Q: What is the target?

A: An ester cyclase from Actinomycetota, possibly a single domain of the protein.

Q: The target sequence is: MSDTSPLATNRVAAPVDVVTRFLNDVINGGDFGLIDELWAADMAWHGGSLGEYHGREQWKAINTHAATAFSDMHLTVHDIVAEAEKVAVRFTNSGRHTGPFMGVPATGKQVEWLGIGIYTVRAGKIVDAWFGEDMLGLLLALGAITLPTATA

The starting binder, a 91-residue minibinder, is: SKEERQQIEKLIKMMAEQAEHLIKKMAEAGSPLADELKAKYEDFLAKIKDIKENGPEDPETDEELLKEIAKFGLDIIKLKKAFKKEMKRRQ

Co-folded model of the target and the binder:
Amino acid sequence: MSDTSPLATNRVAAPVDVVTRFLNDVINGGDFGLIDELWAADMAWHGGSLGEYHGREQWKAINTHAATAFSDMHLTVHDIVAEAEKVAVRFTNSGRHTGPFMGVPATGKQVEWLGIGIYTVRAGKIVDAWFGEDMLGLLLALGAITLPTATA
Amino acid sequence: SKEERQQIEKLIKMMAEQAEHLIKKMAEAGSPLADELKAKYEDFLAKIKDIKENGPEDPETDEELLKEIAKFGLDIIKLKKAFKKEMKRRQ
């Protein structure tokens, strides 16, 4: 699918291609300049416990802060499901916690957490995205919280 | 809005904490990147101060602040990556 568009002279990029470029080139590749091409200026980002952001500039500021807290960040895609303007991605984030994050001082721990995101793409740009990420698993792995302990 | 400016102020503080943490780690490792990041950090703080002093609390000024925050965040990301490569080369 992703290989079918590069030579087309008149096509708006397919939703899956827009999202895939974002994940590969921006998230994993570090080409943050592409955000202006791939995201709508008035986009909305819904991350649950990670927050709610409106506008591409607010999103860029939040995303770059999060990216400074981990070294060797990598997003692994496990599934992509696309229909019309929607693209759903099941993924895993991994990285080493080397800077402050959500009030947690750097721990040096290698961590991994799962996520699912649903992107809405219109006219070749992401206009909206909803994420459910396993922040509980992340905070447990960092030692920032504990679960109630059952007596053995 | 007032809430938007408050979020921006929190982001500035959080970004400063990231920079200071990384500068310290770089300095402890004897990396010349410590001086480079410190210069970027001082420039960032100066730009933030200038924007706040010359602009009203409105959406346009907020957007300008957010752009500087994102730009500085990219500087941190780049230098953190360079620092990691430097430390691997020393192994």
């Amino acid at each position: 699918m992703s290989d079918t568009s590069p030579l087309a002279t008149n096509r708006v990029a397919a939703p899956v291609d827009v999202v895939t470029r974002f994940l590969n080139d921006v998230i994993n590749g570090g080409d943050f300049g592409l955000i202006d091409e791939l995201w709508a200026a008035d986009m909305a980002w819904h991350g649950g416990s990670l927050g709610e952001y409106h506008g591409r500039e607010q999103w860029k500021a939040i995303n770059t802060h999060a990216a400074t807290a981990f070294s060797d960040m990598h997003l692994t895609v496990h599934d992509i499901v696309a229909e019309a303007e929607k693209v759903a991605v099941r993924f895993t984030n991994s990285g080493r916690h080397t800077g402050p994050f959500m009030g947690v001082p750097a721990t040096g721990k290698q961590v991994e957490w799962l996520g699912i995101g649903i992107y809405t793409v219109r006219a070749g740009k992401i206009v909206d995205a909803w994420f459910g990420e396993d922040m509980l698993g992340l905070l447990l792995a960092l030692g920032a919280i504990t679960l109630p302990t059952a007596t053995a | 809005s007032k809430e938007e400016r408050q979020q921006i102020e929190k982001l500035i503080k959080m970004m400063a904490e990231q920079a200071e943490h990384l500068i310290k780690k770089m300095a402890e490792a004897g990396s010349p990147l410590a001086d480079e990041l410190k210069a970027k950090y001082e420039d960032f703080l100066a730009k933030i101060k200038d924007i706040k002093e010359n602009g009203p609390e409105d959406p346009e000024t907020d957007e300008e602040l957010l752009k500087e925050i994102a730009k500085f965040g990219l500087d941190i990301i780049k230098l953190k990556k360079a620092f990691k490569k430097e430390m691997k080369r020393r192994q």

Where is the site?

A: It centers on the target's helical stretch from Glu57 to Ala69, with Phe32 and loop residues such as Asp72, Thr98 and Pro100 nearby. The binder's first and third helices face it. All structures and binding outcomes here come from computer prediction, not measurement. Every mutation is in the binder and is made to the parent, the best design so far.

Q: Gln18 touches target Thr68 and Pro100, His21 hydrogen-bonds to target Thr98, Lys67 meets target Glu57, and Leu74 lies on target Phe32 and Thr64. Is Gln18Thr + His21Asp + Lys67Glu + Leu74Phe predicted to bind worse than the parent?

A: Yes, worse, so the parent stays. No reliable pose emerges. Placing glutamate beside target Glu57 may contribute, but the mutations cannot be separated.

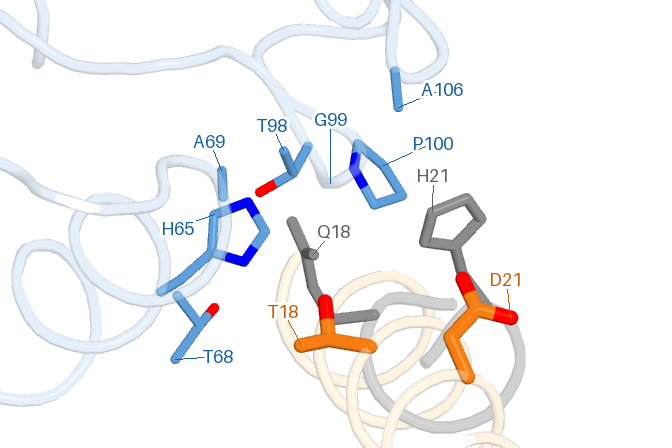
Binder Gln18Thr + His21Asp near target Thr68, Thr98 and Pro100, with old side chains gray, new ones orange and target residues blue. Dashes in these pictures mark polar contacts in a single prediction; the text goes by what most predictions agree on, which may be fewer bonds.

Q: Ile77 rests against target Phe32, Thr64, Ala67 and Thr68, while binder Pro32 and Pro59 make no lasting contact. If the parent acquires His21Phe + Pro32Asp + Pro59Asp + Ile77Lys, which way does predicted binding move?

A: Most likely far downward, and the design is dropped. Its placement is uncertain. A charge on that largely nonpolar patch is one suspect, and losing His21 is another.

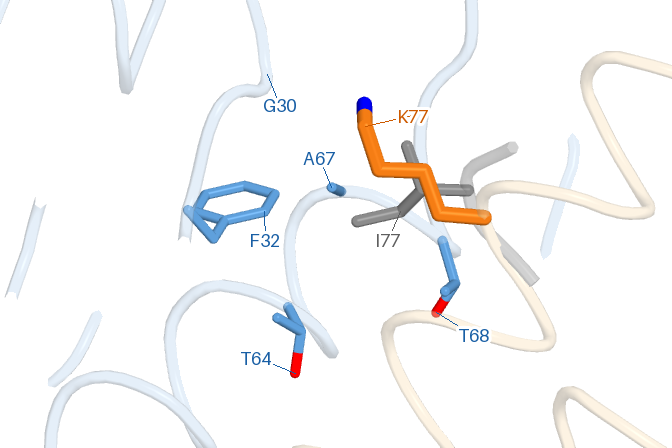
Binder Ile77Lys beside target Phe32, Thr64, Ala67 and Thr68.

Q: Leu11 touches target Ile62, and Glu63 sits near the like-charged target Glu57. How does Leu11Met + Glu63Arg compare with the parent?

A: It probably underperforms by a wide margin and is discarded. Arginine might seem a natural partner for glutamate, but without a dependable pose the result is unexplained.

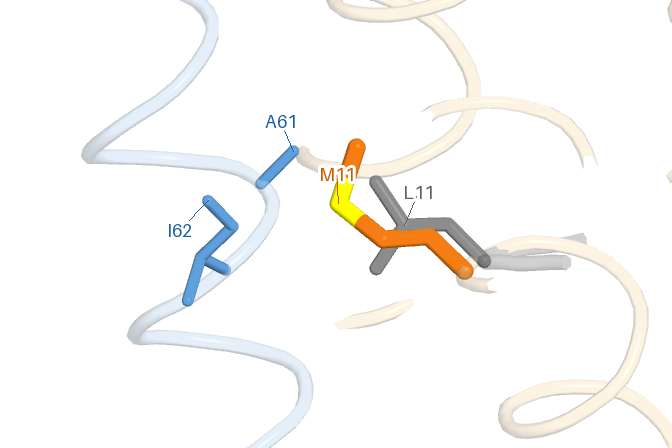
Binder Leu11Met beside target Ala61 and Ile62.

Q: His21 bonds to the backbone of target Thr98. Is predicted binding lower or higher after His21Ala alone?

A: Lower, so histidine stays. The pose is again uncertain. Alanine's side chain cannot hydrogen-bond, which suggests that this link to the loop helps position the binder.

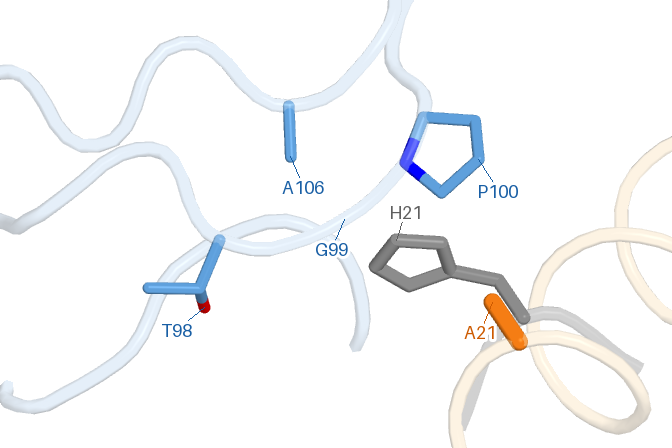
Binder His21Ala beside target Thr98, Gly99 and Pro100.

Q: Met14 lies on target His65, and Ala70 on target Lys60. How would Met14Leu + Glu63Asp + Ala70Tyr + Leu74Lys change engagement?

A: It is predicted to strengthen greatly, making this the parent. Tyr70 spans target Phe32, Lys60 and Thr64, and Leu14 keeps target His65. Asp63 only grazes target Glu57, as Lys74 does target Thr64. The ring's broader coverage and reduced repulsion are both plausible contributors.

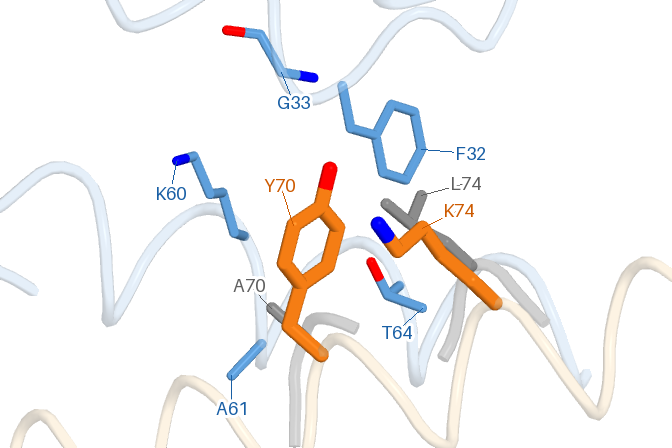
Binder Ala70Tyr + Leu74Lys near target Phe32, Lys60 and Thr64.

Q: Met15 also leans on target His65. Is Met15His predicted to bind worse?

A: No, better, and it is kept. His15 retains that contact and hydrogen-bonds to target Thr64 and the backbone of target Ala61. Its polar ring may suit this partly polar surface.

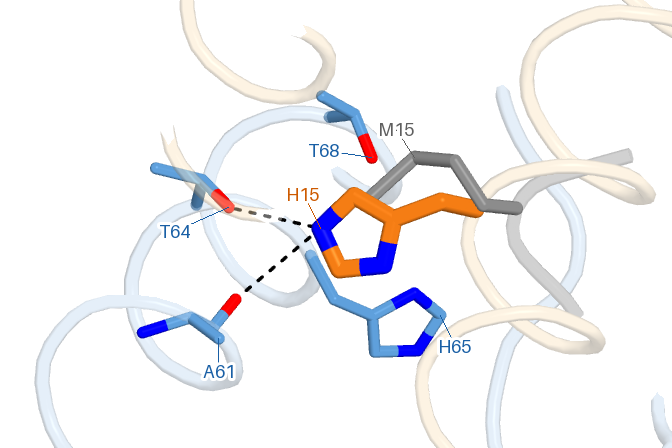
Binder Met15His beside target Ala61, Thr64 and His65.

Q: Gln18 now touches target His65 and Thr68 and bonds to the backbone of target Pro100. Leu79 has no steady partner. Where would Gln18Ala + Leu79His move predicted binding?

A: Upward, most likely, and both carry forward. Ala18 touches only target Thr68, and His79 makes no steady contact. Since hydrogen bonds are lost, the contacts do not explain the gain.

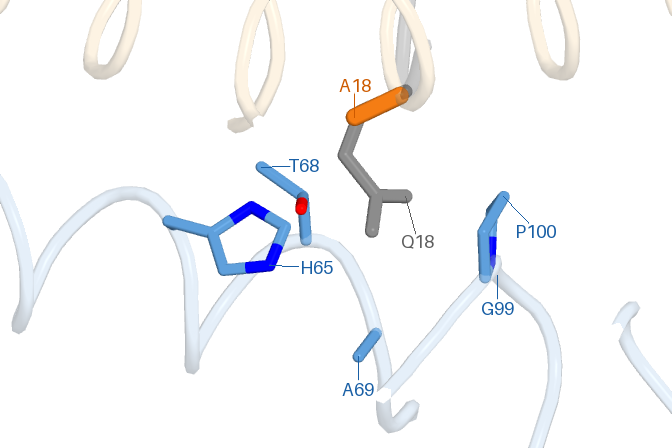
Binder Gln18Ala near target His65, Thr68 and Pro100.

Q: Glu4 brushes target Gln58, and Lys25 has no stable contact. Tyr70 covers its patch and now bonds to the backbone of target Gly33. How does Glu4Arg + Lys25Glu + Tyr70Ala compare?

A: It probably underperforms, and the parent stands. Arg4 only skims the target, Glu25 stays clear, and Ala70 retains just target Lys60. The missing ring is the likeliest cause.

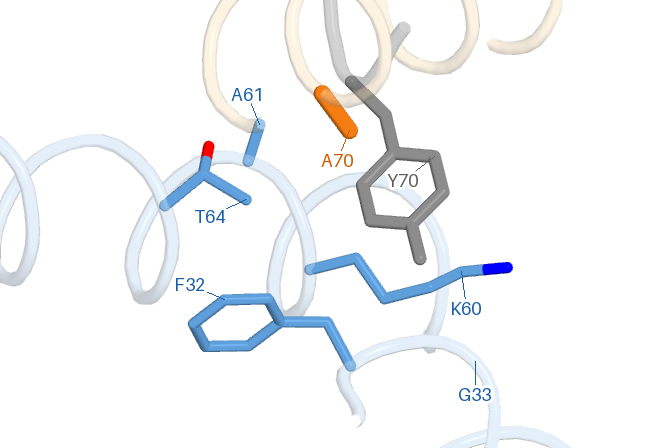
Binder Tyr70Ala near target Phe32, Gly33, Lys60 and Thr64.

Q: With Tyr70Ala alone, replacing that same ring, is predicted binding lower or higher?

A: Lower, so tyrosine stays. Ala70 again reaches only target Lys60, and binder Ile77 loses target Phe32. This isolates position 70, where a methyl group seems too small to cover the patch.

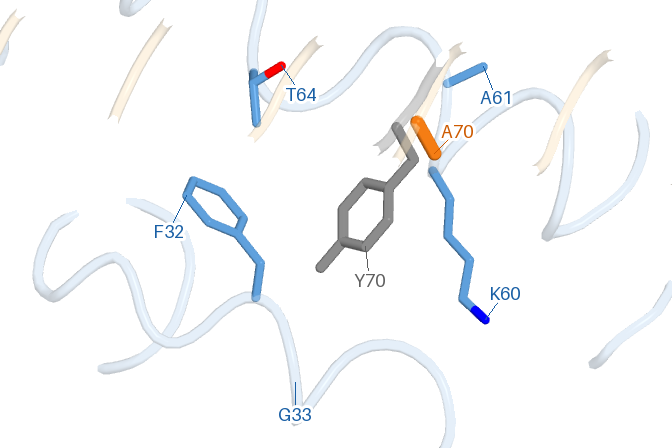
Binder Tyr70Ala facing target Phe32, Lys60 and Thr64.

Q: How would Tyr70Arg, on the same patch, change engagement?

A: It is predicted to weaken sharply and is not kept. Arg70 forms a salt bridge with target Glu57, but sits near the positive target Lys60 and abandons target Phe32 and Thr64. Binder His21 also loses its hydrogen bond. Apparently length and a salt bridge cannot replace an aromatic face.

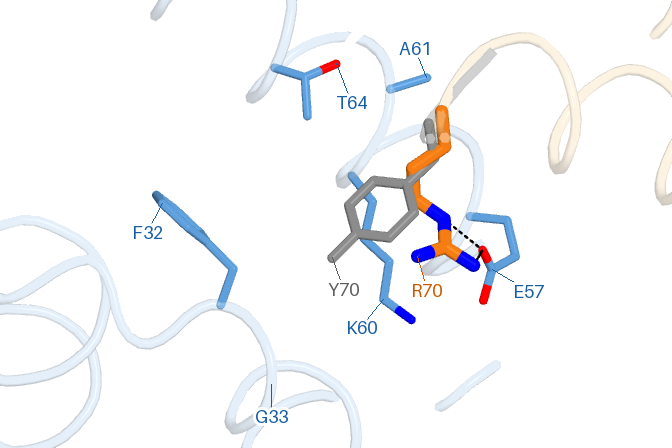
Binder Tyr70Arg near target Phe32, Glu57 and Lys60.

Q: His15 bonds to target Ala61 and Thr64. Is the reversal, His15Met, predicted to bind worse?

A: No, they are comparable, and the parent keeps histidine. Met15 touches target His65 without those bonds, while binder Leu11 and Ile77 pick up contacts. Histidine's earlier advantage may therefore depend on the surrounding sequence.

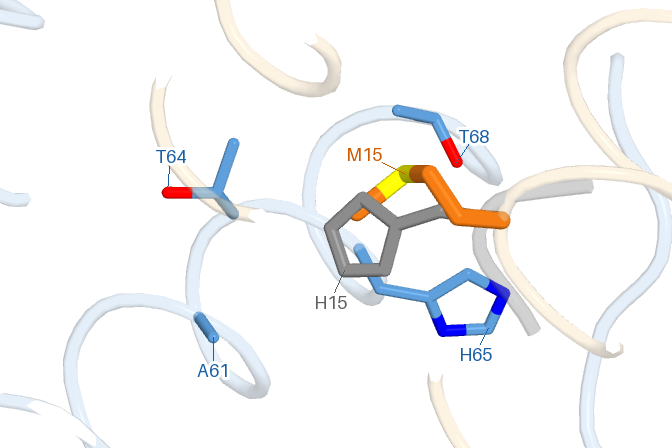
Binder His15Met beside target Ala61, Thr64 and His65.

Q: Leu14 sits against target His65, while binder Pro32 and Lys52 lack steady contacts. Where would Leu14Glu + Pro32Asp + Lys52Glu move predicted binding?

A: Probably nowhere, so the parent is unchanged. Glu14 still lies on target His65, perhaps through its methylene groups, and the other two remain off the interface.

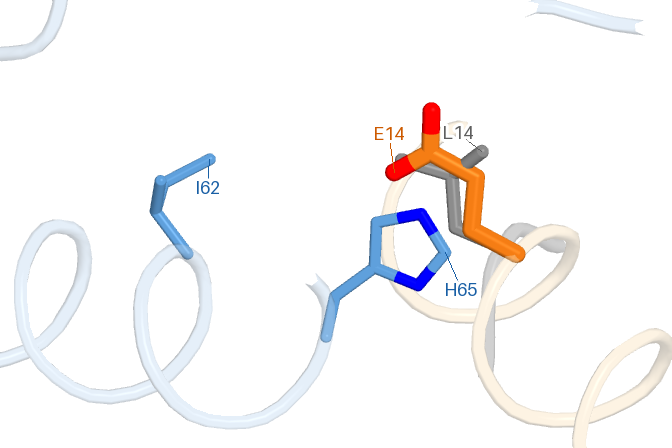
Binder Leu14Glu near target Ile62 and His65.

Q: Tyr41 has no regular target contact, and Tyr70 covers target Phe32, Lys60 and Thr64. How does Tyr41Lys + Tyr70Ala compare?

A: It probably underperforms greatly and is set aside. Ala70 scarcely reaches the target, and binder Glu17, Ala18 and His21 lose contacts. The drop exceeds that of Tyr70Ala alone, so Tyr41 may support the binder's own fold.

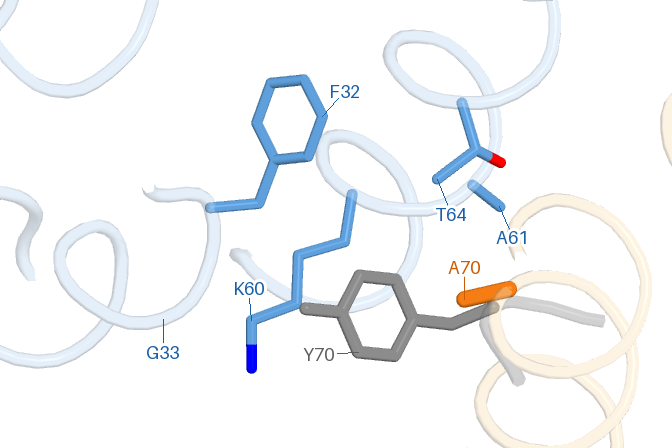
Binder Tyr70Ala near target Phe32, Ala61 and Thr64.

Q: Near Tyr70, Lys74 grazes target Thr64, and Ile77 touches target Phe32, Thr64 and Ala67. Is predicted binding lower or higher after Tyr70Phe + Lys74Leu + Ile77Leu?

A: Higher, giving a new parent. Phe70 covers the same patch without bonding to target Gly33, Leu74 meets target Phe32 and Thr64, and Leu77 adds target Thr68. Binder Lys80 trades its bond to target Thr98 for further backbone bonds. A continuous hydrophobic face probably helps, though no one mutation can be credited.

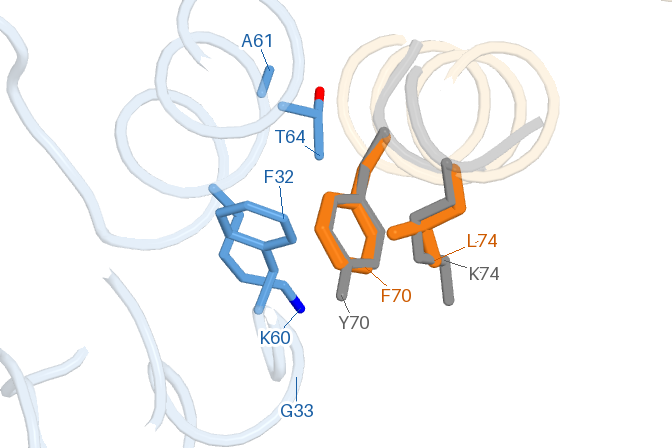
Binder Tyr70Phe + Lys74Leu near target Phe32, Lys60 and Thr64.

Q: Leu66 lies along target Glu57 and Gln58, and Phe70 reaches target Phe32, Lys60 and Thr64. How would Leu66Phe + Phe70Arg change engagement?

A: It is predicted to weaken greatly, so the parent stays. Phe66 keeps leucine's partners, but Arg70 leaves target Phe32 and Thr64 and sits by target Lys60. As with Tyr70Arg, lost packing and repulsion are the likely causes.

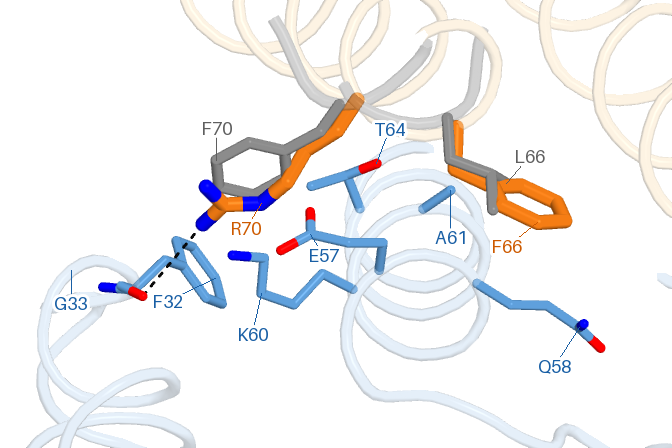
Binder Leu66Phe + Phe70Arg near target Phe32, Glu57, Gln58 and Lys60.

Q: Leu77 nestles among target Phe32, Thr64, Ala67 and Thr68. Is Leu77Lys predicted to bind worse?

A: Yes, worse, and leucine stays. Lys77 keeps only target Phe32, and the binder's first helix loses contacts too. The spot seems to prefer a branched hydrocarbon to a charged tip.

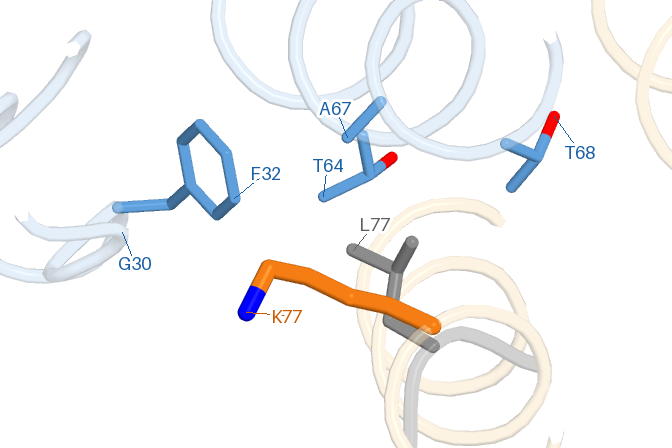
Binder Leu77Lys beside target Phe32, Thr64, Ala67 and Thr68.

Q: Gln7 bonds to the backbone of target Glu52 and touches target Tyr53 and Gln58. Leu11 meets target Gln58, Ala61 and Ile62. Where would Gln7Ser + Leu11Tyr move predicted binding?

A: Most likely far downward, and it is dropped. Ser7 loses the bond and hardly reaches target Gln58, while Tyr11 gains target Tyr53 but leaves target Ala61. Serine may be too short, tyrosine too bulky, or both.

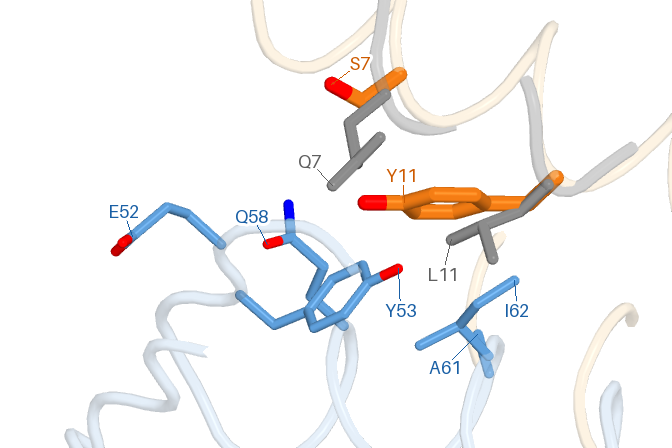
Binder Gln7Ser + Leu11Tyr near target Glu52, Tyr53, Gln58 and Ile62.

Q: Which design comes out best?

A: The one formed by Tyr70Phe + Lys74Leu + Ile77Leu: SKEERQQIEKLIKLHAEAAEHLIKKMAEAGSPLADELKAKYEDFLAKIKDIKENGPEDPETDDELLKEIFKFGLDILKHKKAFKKEMKRRQ

Relative to the start, it carries Met14Leu + Met15His + Gln18Ala + Glu63Asp + Ala70Phe + Ile77Leu + Leu79His. It is predicted to bind far better, with a confidently modelled interface.

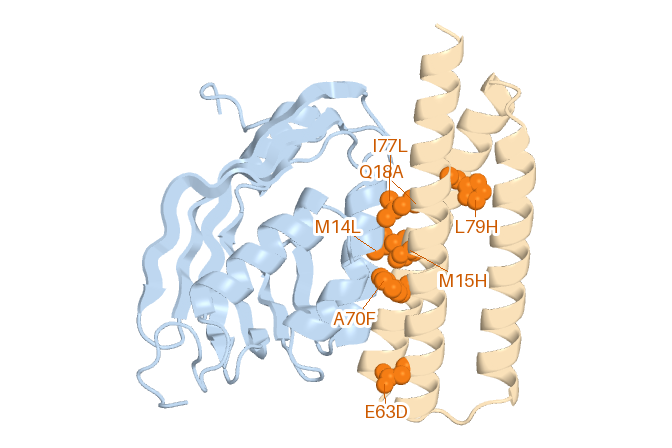
The final complex, with the target pale blue, the binder pale orange and side chains that differ from the start as orange spheres.

Q: What does this target want from a binder?

A: The predictions favor an aromatic ring at binder position 70, joined by leucines at 74 and 77, over the target's Phe32 and Thr64. They favor keeping His21 for the target's Thr98 backbone and, less certainly, Gln7 and Leu11, which are never changed singly. Binder positions 14 and 15, against target His65, appear more tolerant. Binder Lys80 bonds to the target backbone and Lys84 pairs with target Asp72, though neither is varied. The predictions argue against alanine or arginine at binder position 70, lysine at 77 and alanine at 21.